# Side-chain recognition between a minibinder and a DUF402 protein

A tryptophan sits on a strand of the DUF402 domain-containing protein from Nocardioidaceae, just ahead of a run of acidic residues. It marks a site built mostly from strands and loops, the target here for a 94-residue helical minibinder. All structures and effects described come from a structure prediction model, and none rests on a binding measurement.

Target sequence: MAPRPDPRPVRVECQKWPHAPHWEFDAVLLGHDAVGTWLGITAGTLLASPTRAFNAAADHVTLVPHDAWWLATFYGHDPHRPFDVYVDIATPACWADESVVRAVDLDLDVIKGTTGRIWVDDEDEFAAHRVELGYPDEVVEQAVASCQEVLTAVTDGTGPFDGEHLAWIERLRQRRQDVER

Starting binder: GPPAEFRDPKKREKIIKATKEAIELTKDFIFALNQFLWNLYVILDALEDAGDNSPEAEKAKKQTRAAIEQTQEGIDEAYEVKQDLRDFLKRLQQ

The two are predicted to dock like this:
Amino acid sequence: MAPRPDPRPVRVECQKWPHAPHWEFDAVLLGHDAVGTWLGITAGTLLASPTRAFNAAADHVTLVPHDAWWLATFYGHDPHRPFDVYVDIATPACWADESVVRAVDLDLDVIKGTTGRIWVDDEDEFAAHRVELGYPDEVVEQAVASCQEVLTAVTDGTGPFDGEHLAWIERLRQRRQDVER
Amino acid sequence: GPPAEFRDPKKREKIIKATKEAIELTKDFIFALNQFLWNLYVILDALEDAGDNSPEAEKAKKQTRAAIEQTQEGIDEAYEVKQDLRDFLKRLQQ
Repeated sequence: MAPRPDPRPVRVECQKWPHAPHWEFDAVLLGHDAVGTWLGITAGTLLASPTRAFNAAADHVTLVPHDAWWLATFYGHDPHRPFDVYVDIATPACWADESVVRAVDLDLDVIKGTTGRIWVDDEDEFAAHRVELGYPDEVVEQAVASCQEVLTAVTDGTGPFDGEHLAWIERLRQRRQDVER
Repeated sequence: GPPAEFRDPKKREKIIKATKEAIELTKDFIFALNQFLWNLYVILDALEDAGDNSPEAEKAKKQTRAAIEQTQEGIDEAYEVKQDLRDFLKRLQQ
């Protein structure tokens, strides 16, 4: 019987190439699986960049893979969720320590909206930034390959995109209820 | 190549600039819709926490839920418009 993990805070620090600040926010560690680390983000959590900030509209979980070029955010069935799936194409995550994870956002996103439509976002930004910020050729190749791989996986509902995230959403909600009682 | 109606280099350049500006404005709009969605959730949550079951309160909850759904649809539509503008931009720049 697995022990109930302590609510461990994790600071997520997304960056722009090579290390400029981007979106940052607080999460809680939910657990791990063969793919990676699952983080929980509760509704109301402040997401902030140097120029913008907003509050998370709904509870969601983010999968930080052990060795892949993306970060995947999944929503549950909340009627007020902004998306079903939002995948940032990024450099492989680097854990500065047990409480801080960093990744460099590479502009491309794979999104599944609440209507079920799936698309790739910010291709124009990726095209501009690869020149303006000087992405190395190997980084560009990995970003493009990752984007295509993720698009296929989200479309087909394979790997971590098969609905497993709903159990992690429930774990997030149970932890919140336990703390509040 | 660019579509025939946009092969005049000066007119094409002006349209390219306007299309790029429209894409950036659409990004700002999507961001604003996400902020609005959070505000609608806060409103709905407060209405539900009040525990008021009067006809006026039920109407307010119903209107807020409808606004949430419309905002979600608006986000999806705004992303679709942004995609269409990007596709158009690609054709202009061929």

Each mutant is made from the running best and compared with it, beginning with the starting binder.

## 1. K90V

The predicted effect of K90V is negative. On binder helix 2, a flexible cation gives way to a branched hydrophobe that generally suits helices less well. Neither the start nor the mutant docks convincingly, so contacts cannot explain the result.

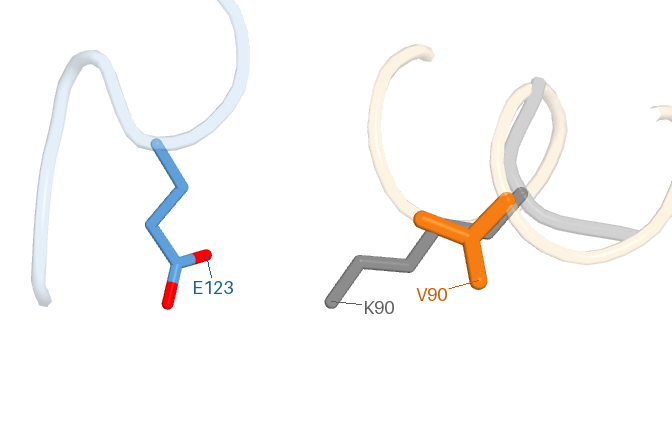
K90V with target Glu123, showing the old side chain in gray, the new one in orange and the target in blue. In every panel, a dashed line is a polar contact in that particular model; the discussion ignores those that don't recur across predictions.

## 2. K82H

K82H, also on helix 2, has a negative predicted effect. Histidine is shorter than lysine and mostly uncharged, but the binder's placement remains uncertain and no lost interaction can be identified.

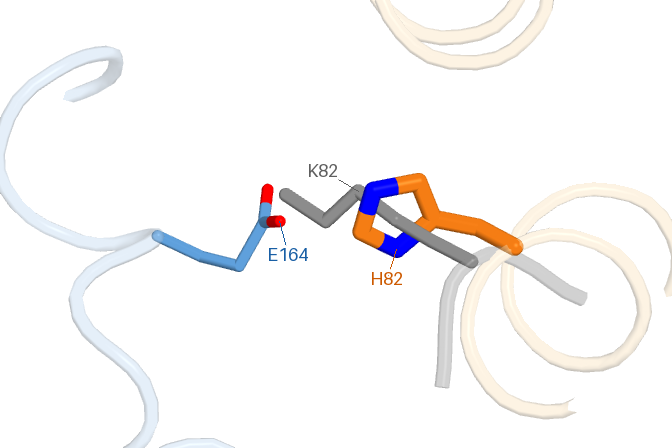
K82H with target Glu164, the old binder laid onto the new pose.

## 3. F31W/Y79V

For F31W/Y79V, the predicted effect is negative. The pair enlarges an aromatic ring on helix 1 and removes one from helix 2. No reliable binding mode emerges, and the contributions of the mutations cannot be separated.

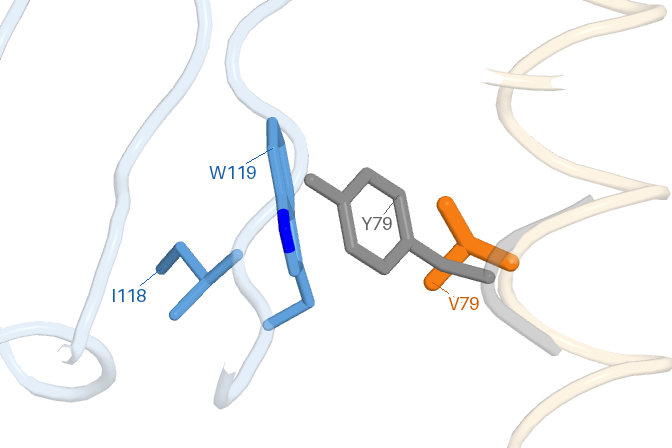
Y79V with target Ile118 and Trp119, the old binder laid onto the new pose.

## 4. F31D/Y41K

F31D/Y41K comes out negative in the prediction. Charges replace two aromatic side chains on helix 1, removing surface that could be buried, though there is no dependable complex in which to check this. The start remains the running best.

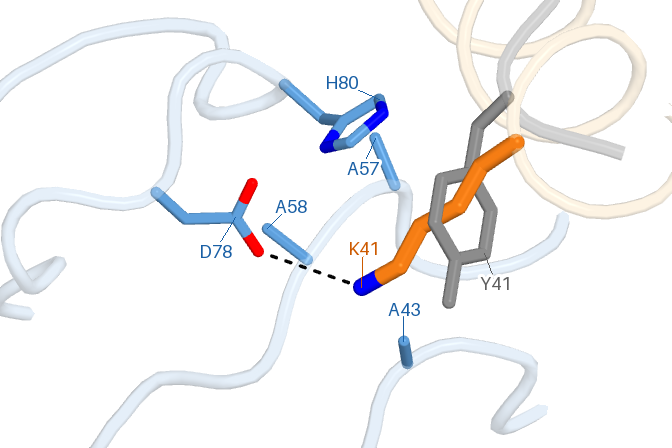
Y41K with target Ala43, Ala57, Ala58, Asp78 and His80.

## 5. R86K

The predicted effect of R86K is strongly positive. The binder now takes a well-defined position, in which Lys86 on helix 2 forms salt bridges with target Asp122 and Asp124 and rests against the latter. A compact ammonium group may fit these carboxylates better than a broad guanidinium. Both residues are cations, however, and without a reliable view of Arg86 the size of the gain is unexplained. R86K is carried forward.

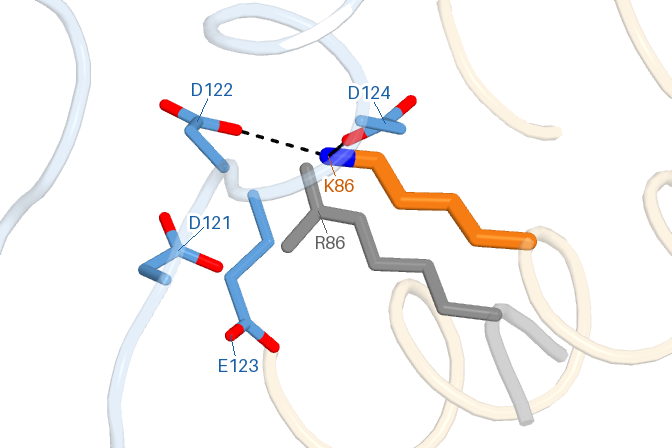
R86K with target Asp121, Asp122, Glu123 and Asp124.

## 6. L37Q

L37Q has a large negative predicted effect. Leu37 on binder helix 1 lies against target Ala57, His80 and Pro82, whereas the glutamine mutant cannot be placed with confidence. These loop residues probably favor a nonpolar partner, since an amide buried among them would shed water with little compensation.

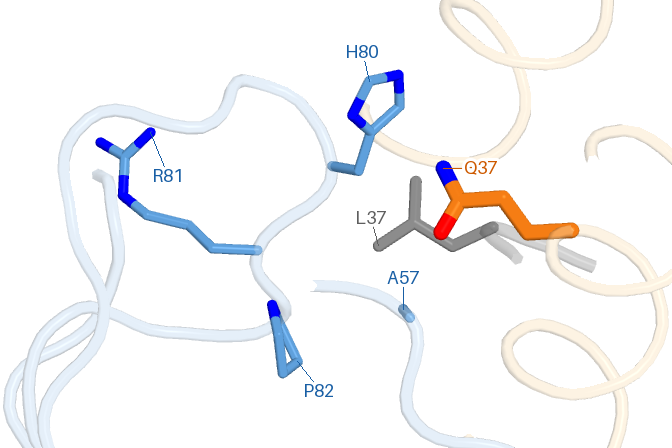
L37Q with target Ala57, His80, Arg81 and Pro82.

## 7. W38Y

With W38Y, the predicted effect is positive. Trp38 on helix 1 covers target Ala43, Gly44, Asn55 and Ala57. Tyrosine gives up Ala43, picks up Ala56 and keeps the rest. Small residues such as these leave backbone accessible to a flat ring, and the smaller ring may settle there more comfortably. W38Y joins R86K in the running best.

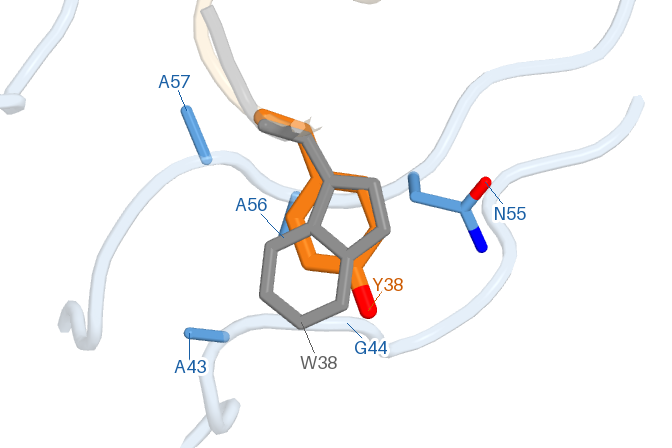
W38Y with target Ala43, Gly44, Asn55, Ala56 and Ala57.

## 8. K82R

The prediction for K82R is negative. Arginine retains the salt bridges that lysine makes with target Asp121 and Asp122, so the differences lie elsewhere. Binder Lys86 gains a bridge to target Asp121, while binder Asp76 loses its bridge to target Arg117. The bulkier cation may shift the charge network along helix 2 unfavorably. Lys82 stays.

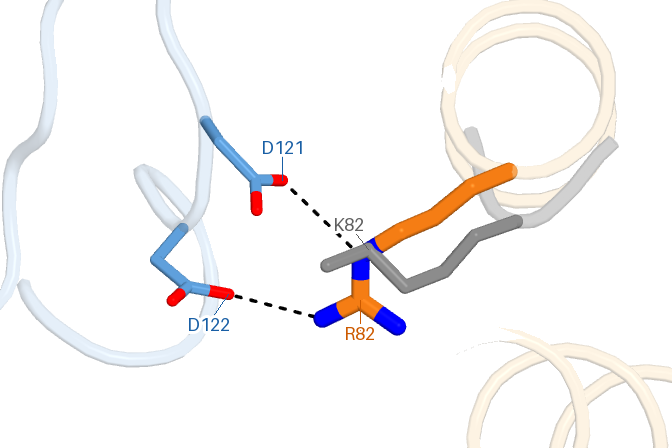
K82R with target Asp121 and Asp122.

## 9. Y38K/Y41F

Y38K/Y41F is strongly negative in its predicted effect. In the running best, Tyr38 lies over target Gly44 and Asn55 through Ala57, and Tyr41 meets target His80. The mutant loses any well-defined placement. Exchanging a ring for a charge on a largely nonpolar surface seems the likelier cause, although neither mutation is tested alone.

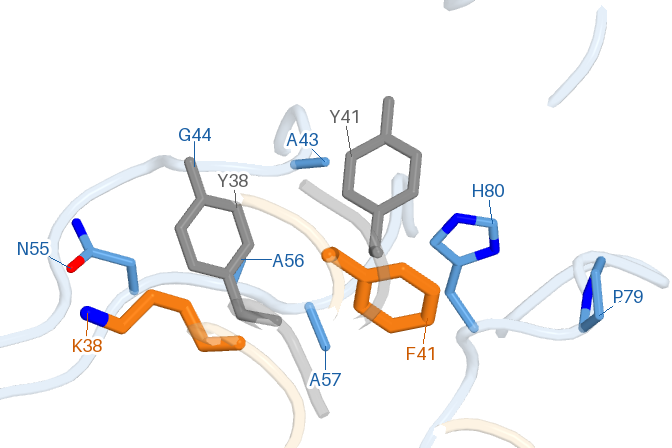
Y38K/Y41F with target residues including Gly44, Asn55, Ala57 and His80.

## 10. N34L/Y41A

Together, N34L/Y41A give a positive predicted effect. Asn34 on helix 1 contacts only target Phe54, while leucine also reaches Pro82 and Phe83. Binder Ala41 still touches target His80, as tyrosine does, and binder Ile75 loses contact with target Pro82. A hydrophobic side chain between the phenylalanines plausibly accounts for the gain, but trimming position 41 may also contribute. Both mutations enter the running best.

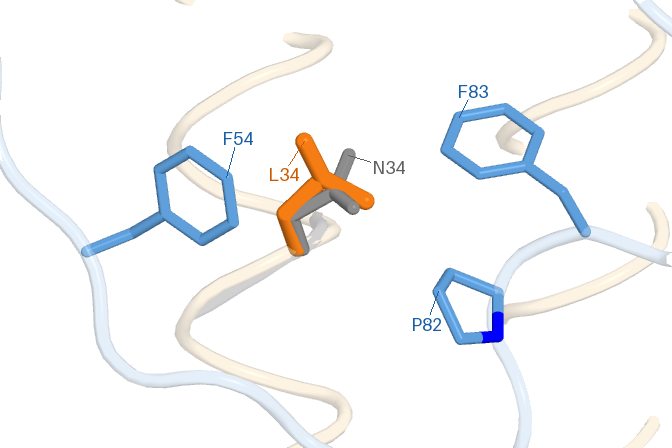
N34L with target Phe54, Pro82 and Phe83.

## 11. Q35S/L37F

The predicted effect of Q35S/L37F is negative and large. Binder Gln35 leans on target Phe54 and hydrogen-bonds to both the backbone and side chain of Asn55. The shorter serine only grazes Ala53 and Phe54. Binder Phe37 keeps leucine's partners and adds target Arg81, while binder Tyr38 loses contact with target Ala56. The missing hydrogen bonds, crowding by the new ring, or both could be responsible.

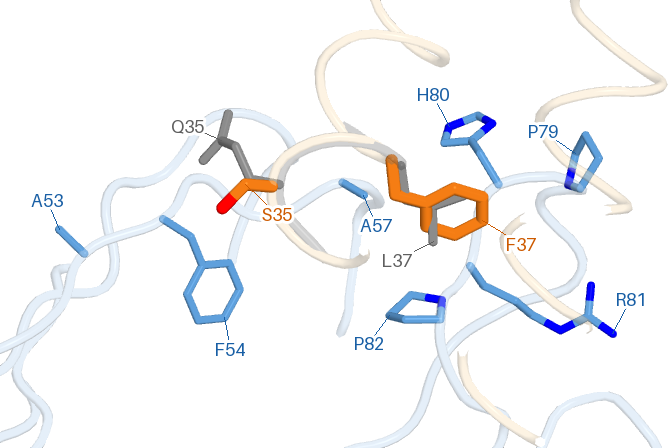
Q35S/L37F with target residues including Ala53, Phe54, Ala57, His80, Arg81 and Pro82.

## 12. Y38F

Y38F is essentially neutral in the prediction. Phenylalanine covers target Gly44, Asn55, Ala56 and Ala57 just as tyrosine does, suggesting that the ring matters more than its hydroxyl. The running best keeps Tyr38.

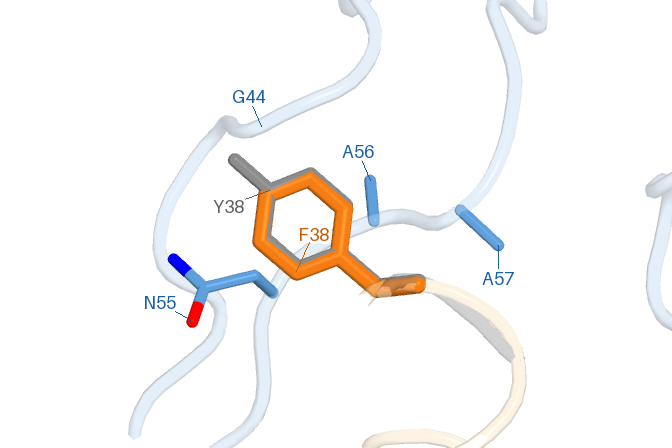
Y38F with target Gly44, Asn55, Ala56 and Ala57.

## 13. E24D

E24D leaves the prediction about where it stands. Glu24 on helix 1 only brushes target Arg52, and the shorter aspartate makes no persistent contact. There is apparently little to lose here, and Glu24 is retained.

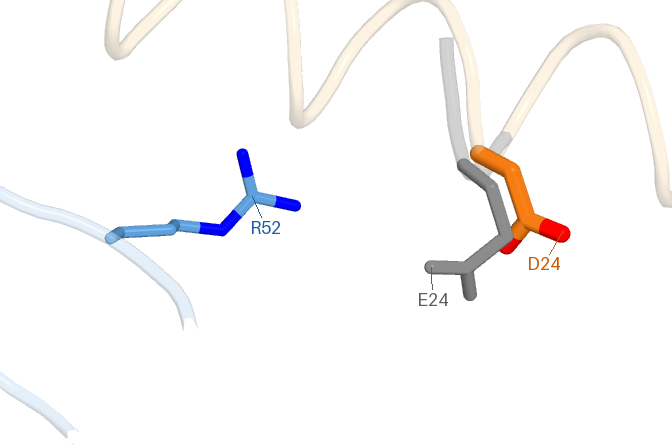
E24D with target Arg52.

## 14. Y79F

The predicted effect of Y79F is negligible. From helix 2, either ring nestles against target Phe83, Ile111, Trp119 and Asp121. This mostly hydrophobic patch seems to have little need for the hydroxyl. Tyr79 remains.

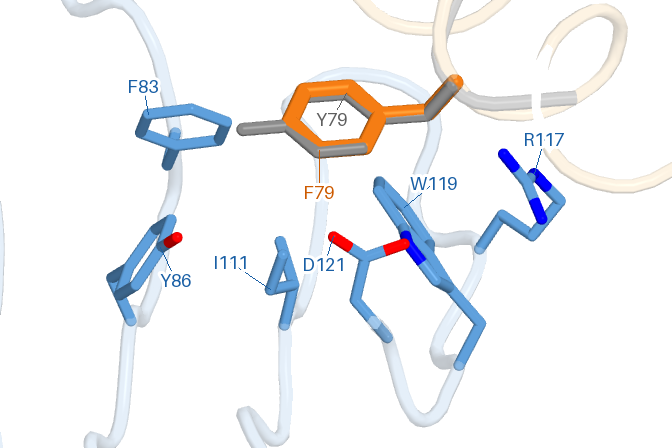
Y79F with target Phe83, Tyr86, Ile111, Arg117, Trp119 and Asp121.

## 15. Q72A

For Q72A, the predicted effect is roughly neutral. Gln72 on helix 2 hydrogen-bonds to the backbone of target Pro79 and Arg81, which alanine scarcely reaches. Meanwhile, binder Ile68 gains contact with target Pro79, and binder Ile75 with target Pro82. The added packing may offset the lost bonds. The mutation is not adopted.

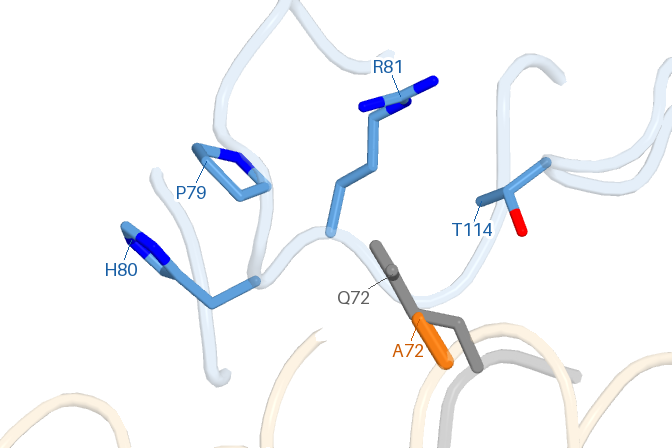
Q72A with target Pro79, His80, Arg81 and Thr114.

## 16. E80L

E80L brings no appreciable predicted change. Glu80 on helix 2 both lies along target Arg117 and pairs with its charge, while leucine keeps only the packing. The salt bridge may be dispensable because binder Asp76 engages the same arginine. Glu80 stays.

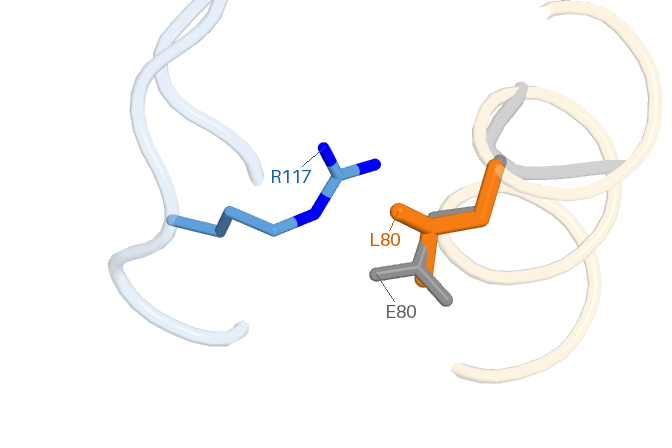
E80L with target Arg117.

## 17. K27W

The prediction for K27W is close to neutral. Lys27 on helix 1 forms a salt bridge with target Glu125. Tryptophan instead rests on target Asp122, and binder Glu24 gains a bridge to target Arg52. These exchanges appear to cancel, and the running best is unchanged.

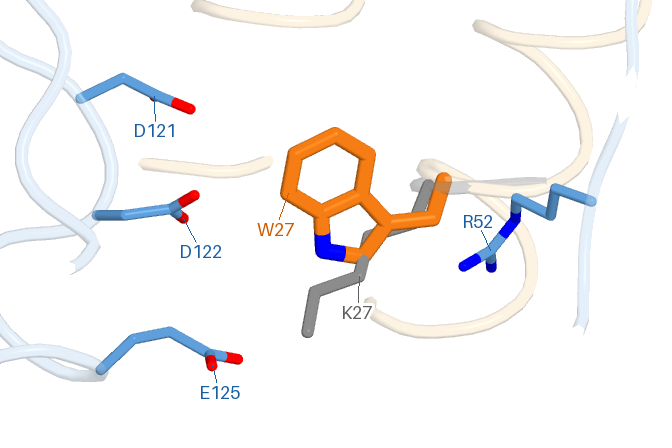
K27W with target Arg52, Asp121, Asp122 and Glu125.

## The resulting design and the target's preferences

The best design overall is mutant 10, which carries N34L/W38Y/Y41A/R86K. It ranks far above the start and has a confidently predicted interface.

Final binder: GPPAEFRDPKKREKIIKATKEAIELTKDFIFALLQFLYNLAVILDALEDAGDNSPEAEKAKKQTRAAIEQTQEGIDEAYEVKQDLKDFLKRLQQ

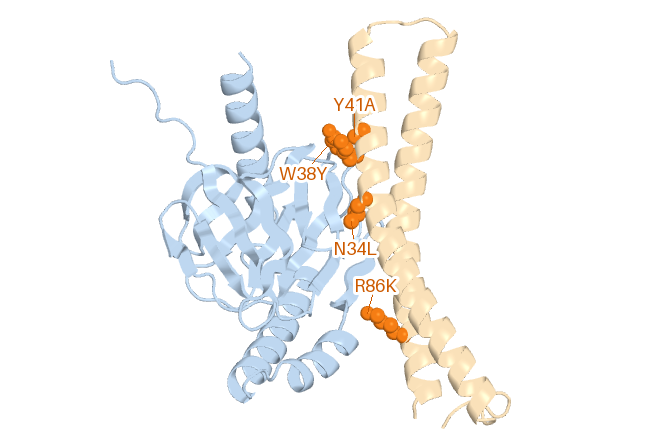
The final complex, with the target in pale blue, the binder in pale orange and the side chains that differ from the start as orange spheres.

On helix 1, the predictions favor a nonpolar face. Binder Phe31 lies against target Trp23, Arg52 and Phe54, and binder Leu37 against target Ala57, His80 and Pro82. Leu34, favored together with Ala41, spans target Phe54 and Phe83. At position 38, tyrosine and phenylalanine serve about equally, and tryptophan less well. Polar contacts complete this face, with binder Gln35 hydrogen-bonding to target Asn55 and binder Asp28 pairing with target Arg52.

On helix 2, the predictions favor lysine at both 82 and 86, facing target Asp121, Asp122 and Asp124. The modelled interface also holds an aromatic ring at 79 against target Trp119 and an aspartate at 76 beside target Arg117. Binder positions 24, 27, 72 and 80 each tolerate the substitution tried.

The changes to avoid, by these predictions, are arginine at 82 or 86, a polar side chain such as glutamine at 37, and the pairs Y38K/Y41F and Q35S/L37F, which alter the heart of the helix 1 face.